Designing a minibinder against flavodoxin from Cytophagia

Target flavodoxin: MSDKKIAIIYGSDTGATENVANLLNDKIGPDKVELLEVSNISPDDFLRYEIILMGIPTWYIGELQSDWDYFFPKFKEIDFTGKRTAFFGLGDQLGYPDSFVDGIGILAEVVLKNGGEVFGYWSKDGYEFDESLGVAPSGDFYGLVLDDDNQHEMTEERIDKWLEQIKSDLA

Starting binder: GKYKEFTPEEKKELSELARRLFKSKEDADRFLEALFNPGTKASRREYRRLKDKLLETITVEEYEELHDLLKRILGNDSPQQ

Predicted structure:
């Protein structure tokens, strides 16, 4: 059983989300974080950690990334009671303006339905899109939103700002 | 945005699978209509609703069959990141 408090669990097809997950691991501290690919886990892996950061790019017409989609039937059954979770996701706001970062919302809604807590909500300021399931009822995104297709130059500063905002949640 | 234009063969494969997996012909037809015409918000919401409904009635193995077909068809054209 891992003695690390934090898991980063990610799915990635092209490697962009994997790169973000690795950067988060490095910035938080690899001695504190277990970095896991969703293709390699079971539902029990979610139960080992107090804090779970989940990373997912949104595919096509709001589809989950393929490894997350494959895991999703099992994900829906997980009891998140007592778990504190955060999300980060990549999308293309100009190419898919009506389903921008839907993947983080699809996962976050399951966590909330299944008793978990979500932290790390992120402002919509600076994005241009029409619709997103990734937008919570408050009007903020459920998590950190990144767009390497249209706003690549902003990615690292957005990561740094988000980590500073959630610093106390990770303690 | 840039939505995939399915070939006739891709439509045939998706249609045959959807008609096997959905218990209702109406639900299968609505699912396929939404999948093949994703340009409106209503279509994308209907697609997600019907995919979620399907999860309630099919086996994990049947869901994996749908996933594998969609990944094969979409994965070659669509990955953003």
């Amino acid at each position: 059983m891992s003695d690390k408090k934090i898991a980063i669990i990610y799915g990635s097809d092209t490697g962009a989300t994997e790169n973000v997950a690795n950067l988060l691991n490095d910035k938080i501290g690899p001695d504190k974080v277990e970095l896991l690919e969703v293709s390699n886990i079971s539902p029990d892996d979610f139960l080992r950690y107090e804090i779970i950061l989940m990373g997912i790019p949104t595919w096509y017409i709001g589809e989950l990334q393929s490894d997350w989609d494959y895991f999703f039937p099992k994900f829906k059954e997980i009891d998140f009671t007592g778990k504190r979770t955060a999300f980060f996701g990549l999308g293309d706001q100009l190419g898919y303006p009506d389903s921008f970062v839907d993947g983080i919302g699809i996962l976050a809604e399951v966590v909330l339905k299944n008793g978990g807590e979500v932290f790390g909500y992120w402002s919509k300021d600076g994005y241009e899109f029409d619709e997103s399931l990734g937008v919570a009822p408050s009007g903020d995104f459920y998590g950190l939103v990144l767009d390497d297709d249209n706003q690549h130059e902003m990615t690292e500063e957005r990561i740094d700002k988000w980590l500073e905002q959630i610093k106390s949640d990770l303690a | 945005g840039k939505y995939k234009e399915f070939t006739p063969e891709e439509k045939k494969e998706l249609s045959e699978l959807a008609r096997r997996l959905f218990k209702s012909k109406e639900d299968a037809d609505r699912f396929l209509e939404a999948l093949f015409n994703p340009g409106t918000k209503a279509s994308r919401r209907e697609y997600r609703r019907l995919k979620d409904k399907l999860l309630e009635t099919i086996t994990v193995e049947e869901y994996e069959e749908l996933h594998d077909l969609l990944k094969r068809i979409l994965g070659n054209d669509s990955p953003q990141q």

All structures here were computed, and every binding outcome is a prediction drawn from them rather than a measurement.

1. L70K ranked better than the starting design. In the binder's fourth helix, leucine had made no steady contact with the target, whereas lysine formed salt bridges with target E63 and D69. A positive charge appeared to suit this acidic patch, and the variant became the running best.

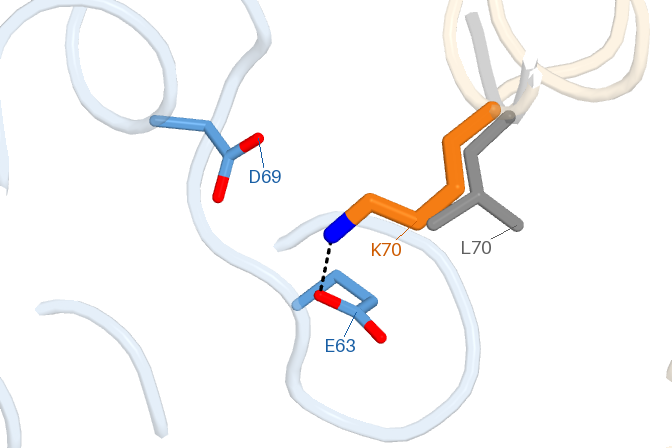
L70K beside target E63 and D69, with the old side chain in gray, the new one in orange and target residues in blue. Only one of the repeated predictions is pictured each time, with dashes for its possible hydrogen bonds; some don't hold up in repeat predictions, and the text doesn't count them.

2. R45P was predicted to destabilize the complex. The arginine, in the third helix, had paired with target E131. Proline made no lasting contact, and although binder K41 took up a salt bridge to E131, that apparently did not compensate. Proline also lacks a backbone NH and may have strained the helix.

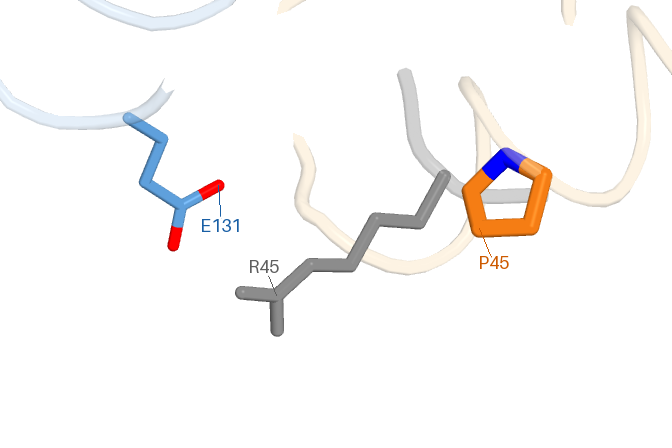
R45P near target E131.

3. H67R+P79Y+Q81W was inferior by the score. H67, in the fourth helix, had packed against target S66, D69 and Y70 and hydrogen-bonded to D69. In the C-terminal tail, P79 had rested on target Y96, while Q81 made only glancing contacts. The variant could not be placed confidently on the target, so its contacts could not explain the result or single out a mutation.

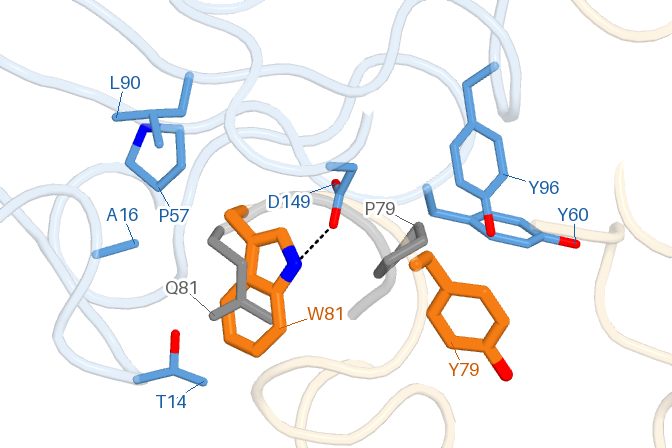
Q81W and P79Y, with target T14, Y60, Y96 and nearby residues.

4. Y3R ranked worse. In the binder's N-terminal loop, tyrosine had packed against target Y60 and I61. Arginine instead lay against target Y96 and formed a salt bridge with D98, while binder K2 and Y63 lost packing contacts. Even with new polar contacts, it seemed a poor substitute for a ring beside these hydrophobic side chains.

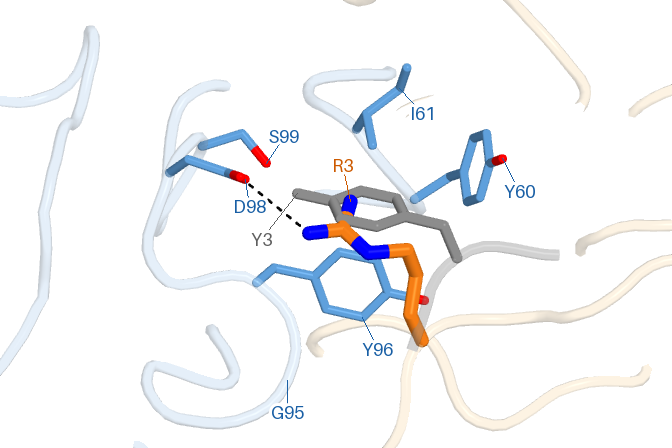
Y3R among target Y60, I61, Y96 and D98.

5. Y3F+K41R+V60I was far superior by the score. F3 packed against target I61 and Y96, where tyrosine had met Y60 and I61. In the fourth helix, the larger I60 reached target P73, whereas valine had lacked a steady contact. Position 41, in the third helix, only brushed the target with either residue, but binder R48 gained packing on target I61 and salt bridges to D98 and E131. Better nonpolar packing was a plausible cause, though this comparison could not divide the credit. All three mutations entered the running best.

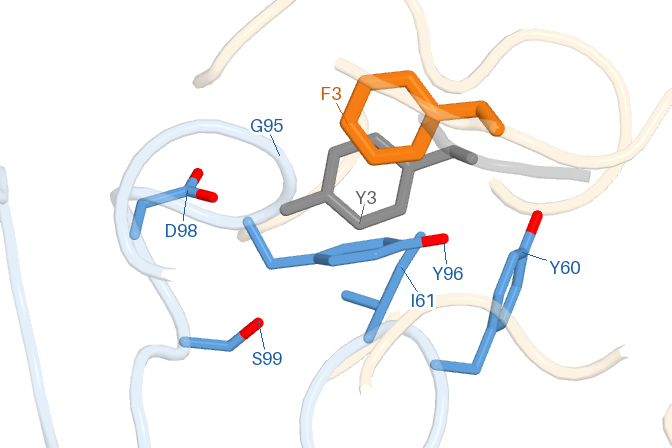
Y3F with target Y60, I61, Y96 and their neighbors.

6. K51A was predicted to be very harmful. This third-helix lysine had both packed against target E63 and formed a salt bridge with it. Alanine, short and uncharged, did neither, and binder R48 also lost its hold on target I61 and D98. The lysine probably helped seat this stretch of helix on the acidic surface.

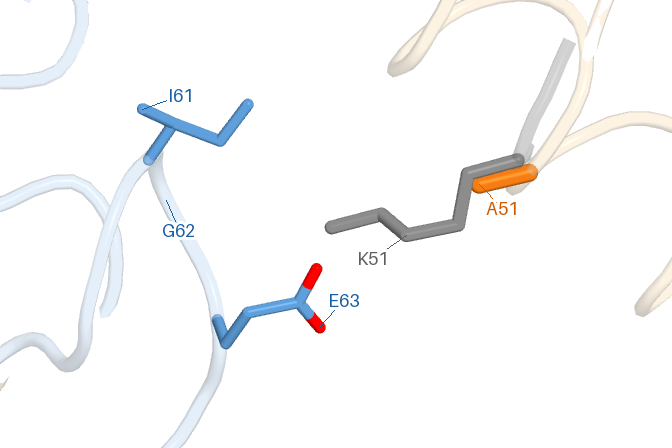
K51A beside target I61, G62 and E63.

7. G1Q ranked below the running best. At the binder's N-terminus, glycine had grazed target G95, and glutamine only grazed L94, G95 and P97. Binder R41 gained a salt bridge, but K2 lost its own with target D92, and F3 and Y47 lost packing on target Y96 and I61, respectively. Adding a side chain may have displaced the loop.

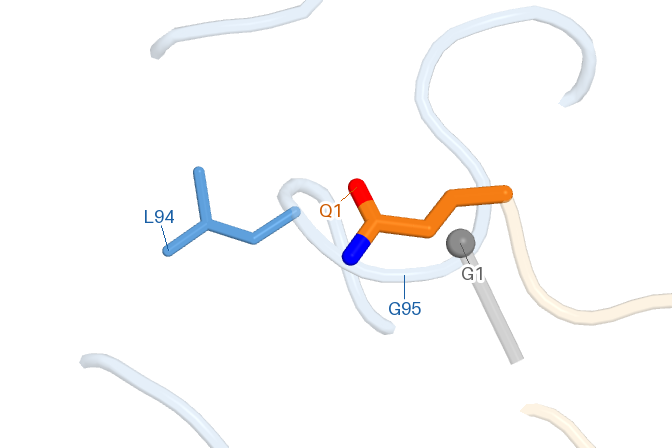
G1Q next to target L94 and G95.

8. With E64P+N76T+P79Q, the complex was predicted to be less stable. E64, in the fourth helix, had packed against target Y70, a contact that proline did not keep. Tail positions 76 and 79 touched the target only lightly before and after. Lost packing and a proline within a helix were reasonable suspects, but neither was tested alone.

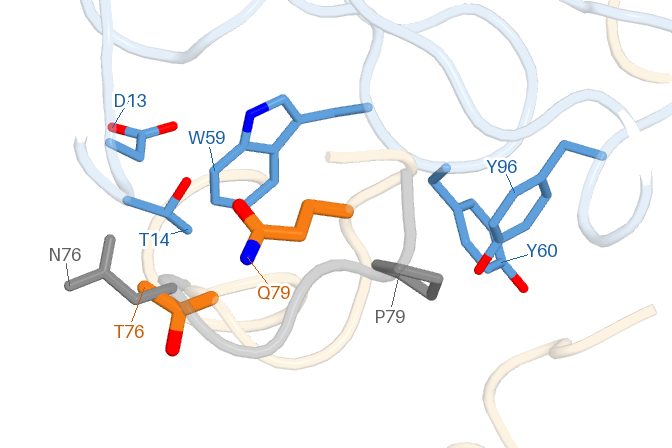
P79Q and N76T near target D13, T14, W59, Y60 and Y96.

9. K4L was predicted to be harmless, ranking about level with the running best, and was not kept. Both residues at this loop position packed against target Y60 and hydrogen-bonded to it through their backbone. That bond needs no particular side chain, and leucine could presumably replace the nonpolar stem of lysine.

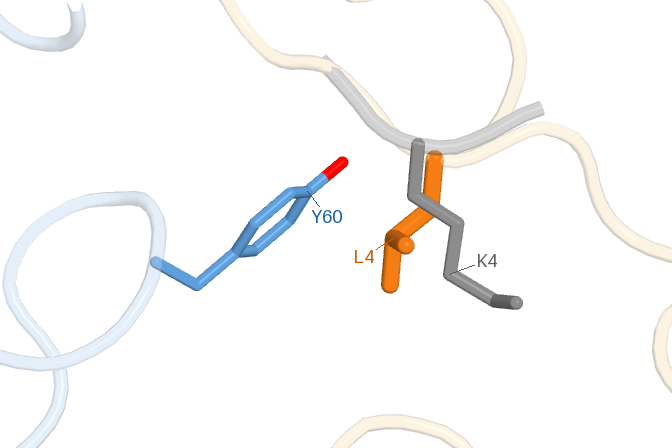
K4L against target Y60.

10. Q80S left the ranking essentially unchanged and was not carried forward. The tail glutamine had packed against target T58, W59 and Y96 and hydrogen-bonded to the backbone of Y60 and S99. Serine merely brushed target T14. Binder L74 gained packing on target W59, but the contacts did not readily explain why so much could be lost at so little cost.

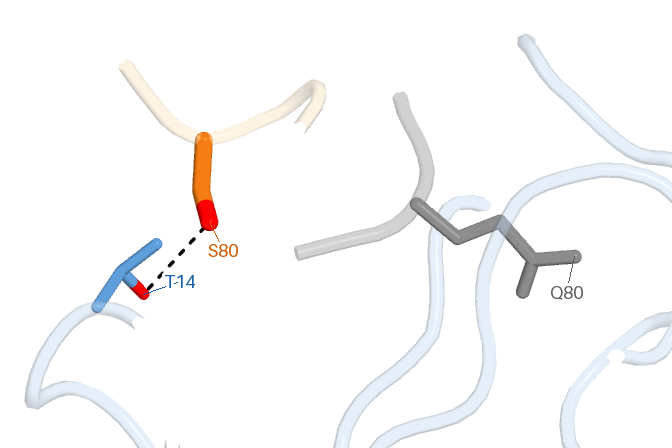
Q80S near target T14, with the old binder laid onto the new pose.

11. R45G+H67T+K70R was inferior to the running best by the score. Glycine gave up the salt bridge to target E131. Threonine still packed against target D69 and Y70 but lost histidine's hydrogen bond to D69 and its contact with S66. R70 preserved both of lysine's salt bridges and added a hydrogen bond to the backbone of target L64. The losses at 45 and 67 were the likelier causes, although the mutations were not separated.

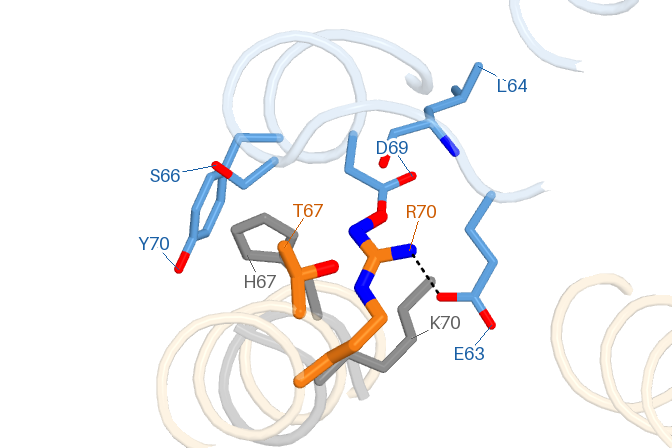
H67T and K70R with target E63, L64, S66, D69 and Y70.

12. P79W was predicted to stabilize the complex. Proline had barely reached target Y96, whereas tryptophan packed against target Y60 and made a backbone-to-backbone hydrogen bond with it. Binder D77 and Q80 also gained contacts with target T14, although K2 and R48 each lost a salt bridge. The broad ring probably helped anchor the tail, and W79 joined the running best.

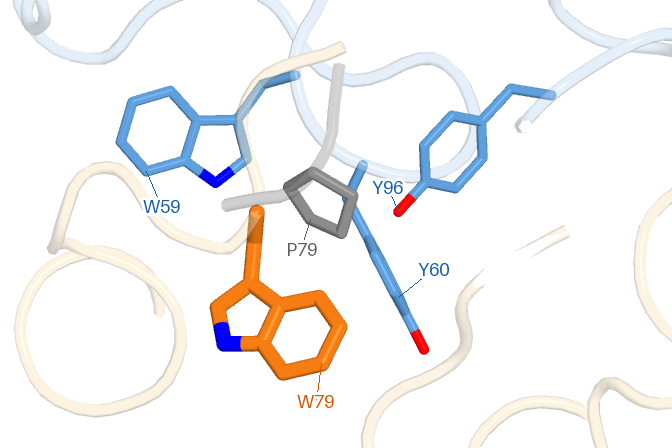
P79W beside target W59, Y60 and Y96.

13. W79I ranked far worse. Isoleucine only skimmed target W59, keeping neither the packing on Y60 nor the backbone hydrogen bond. Since isoleucine has a backbone NH and is strongly hydrophobic, those features seemed insufficient without the size and flat shape of tryptophan.

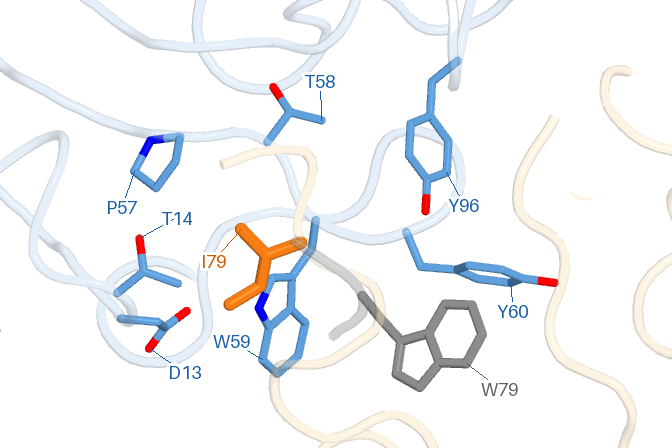
W79I with target W59, Y60, Y96 and surrounding residues.

14. F3Y, a return to the starting residue, was predicted to destabilize the complex greatly. Tyrosine kept the contact with target I61 but lost Y96. The binder shifted on the target, and in its tail W79 came away from target Y60 and D77 from T14. The added hydroxyl was apparently hard to accommodate. This isolated a preference for phenylalanine, at least with W79 present.

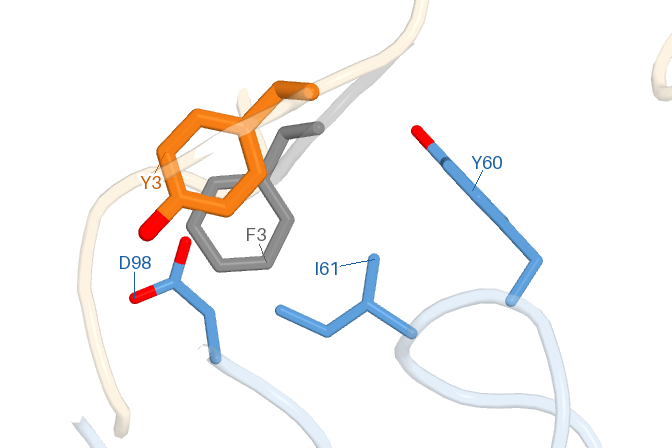
F3Y near target Y60, I61 and D98, with the old binder laid onto the new pose.

15. F6N+R41P+Y63R was far inferior by the score. F6, in the N-terminal loop, had only brushed target Y60, but R41 had packed against target D98 and paired with E131. Y63, in the fourth helix, had hydrogen-bonded to target D69 and packed against D69 and P73. No reliable binding arrangement emerged for the variant. Removing two rings and putting proline in a helix offered several possible causes, which could not be told apart.

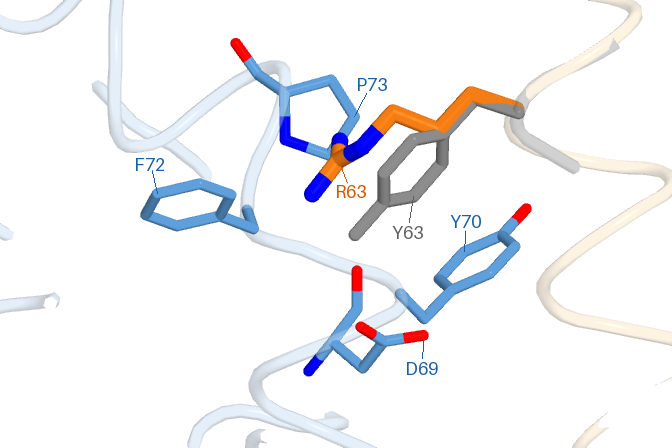
Y63R with target D69, Y70, F72 and P73, the variant laid onto the earlier design's pose.

16. For G1E, the prediction was one of severe harm. Glycine had made a backbone-to-backbone hydrogen bond with target G95. Glutamate lost this bond, packed against target P97 and brought its negative charge close to D98. Both larger residues tried here had fared worse than glycine, and charge repulsion probably added to the penalty this time.

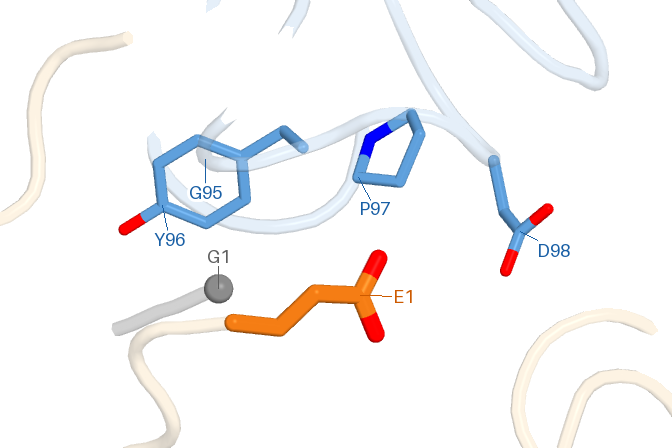
G1E beside target G95, Y96, P97 and D98.

17. K70L+W79P+Q80P ranked much worse. Leucine gave up the salt bridges to target E63 and D69. P79 packed against target Y60 and Y96 but could not donate a backbone hydrogen bond, and P80 kept only packing on T14, losing glutamine's hydrogen bond there and its contacts with P57 and W59. The binder moved, and its Q81 lost hydrogen bonds to the target backbone. The result fitted the reversal of two individually helpful mutations, leaving the effect of Q80P unknown.

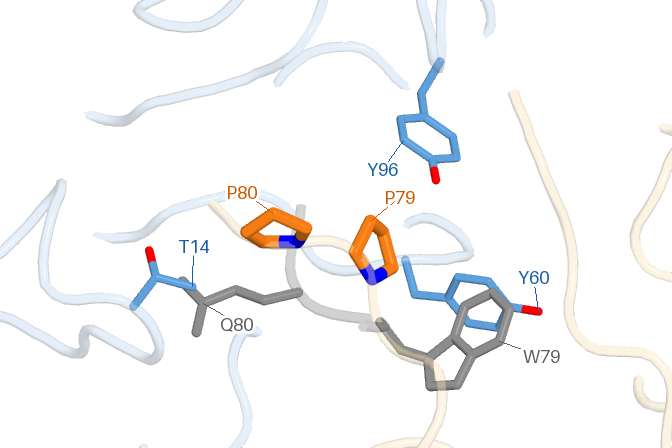
Q80P and W79P with target T14, Y60 and Y96, the old binder laid onto the new pose.

18. F3G was predicted to be strongly destabilizing. Without the ring that had packed against target I61 and Y96, position 3 hardly touched the target. The binder settled differently, gaining some contacts but losing those of K2 with target Y96, I60 with P73 and D77 with T14. F3 seemed to help position the whole binder.

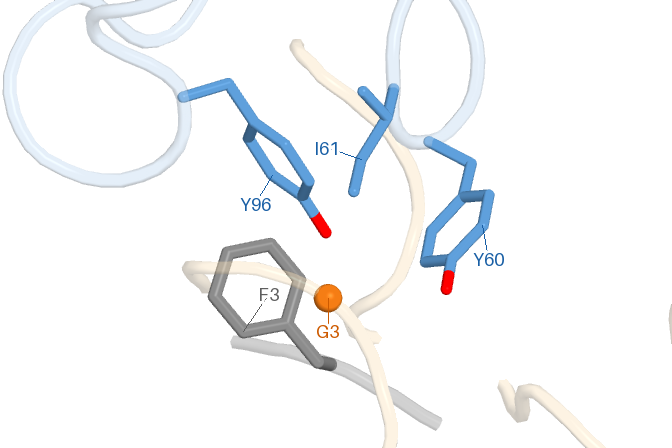
F3G with target Y60, I61 and Y96.

The best design overall was variant 12, which carried Y3F+K41R+V60I+L70K+P79W. It ranked far better than the starting design, and its interface was modelled with confidence.

Final binder: GKFKEFTPEEKKELSELARRLFKSKEDADRFLEALFNPGTRASRREYRRLKDKLLETITIEEYEELHDLKKRILGNDSWQQ

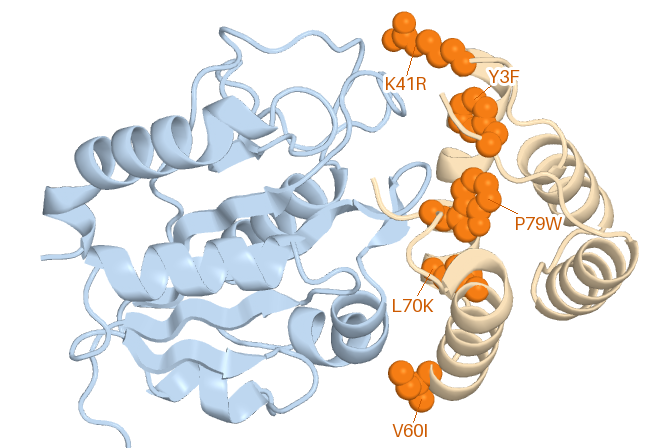
The whole final complex, with the target in pale blue, the binder in pale orange and the side chains that differ from the start as orange spheres.

Against this target, the predictions favored aromatic side chains at the loops bearing target Y60, I61 and Y96: phenylalanine at binder position 3 and tryptophan at 79. Backbone hydrogen bonds from binder G1, K2, K4, W79 and Q81 also held these loops in the model. Position 1 did best as glycine, while position 4 tolerated leucine and position 80 tolerated serine before W79 was introduced.

On the acidic surface, the predictions favored long, positively charged side chains: binder K51 at target E63, K70 at E63 and D69, and R45 at E131. Binder R41, R44 and R48 added salt bridges around target D98, D102 and E131, and I60, Y63, E64 and H67 covered the target helix from S66 to P73, though none of these was tested alone.

The predictions argued against a negative charge near target D98, proline in the contacting helices, removal of the charge at 51 or 70, and replacement of F3 or W79, even by a residue as similar as tyrosine at position 3.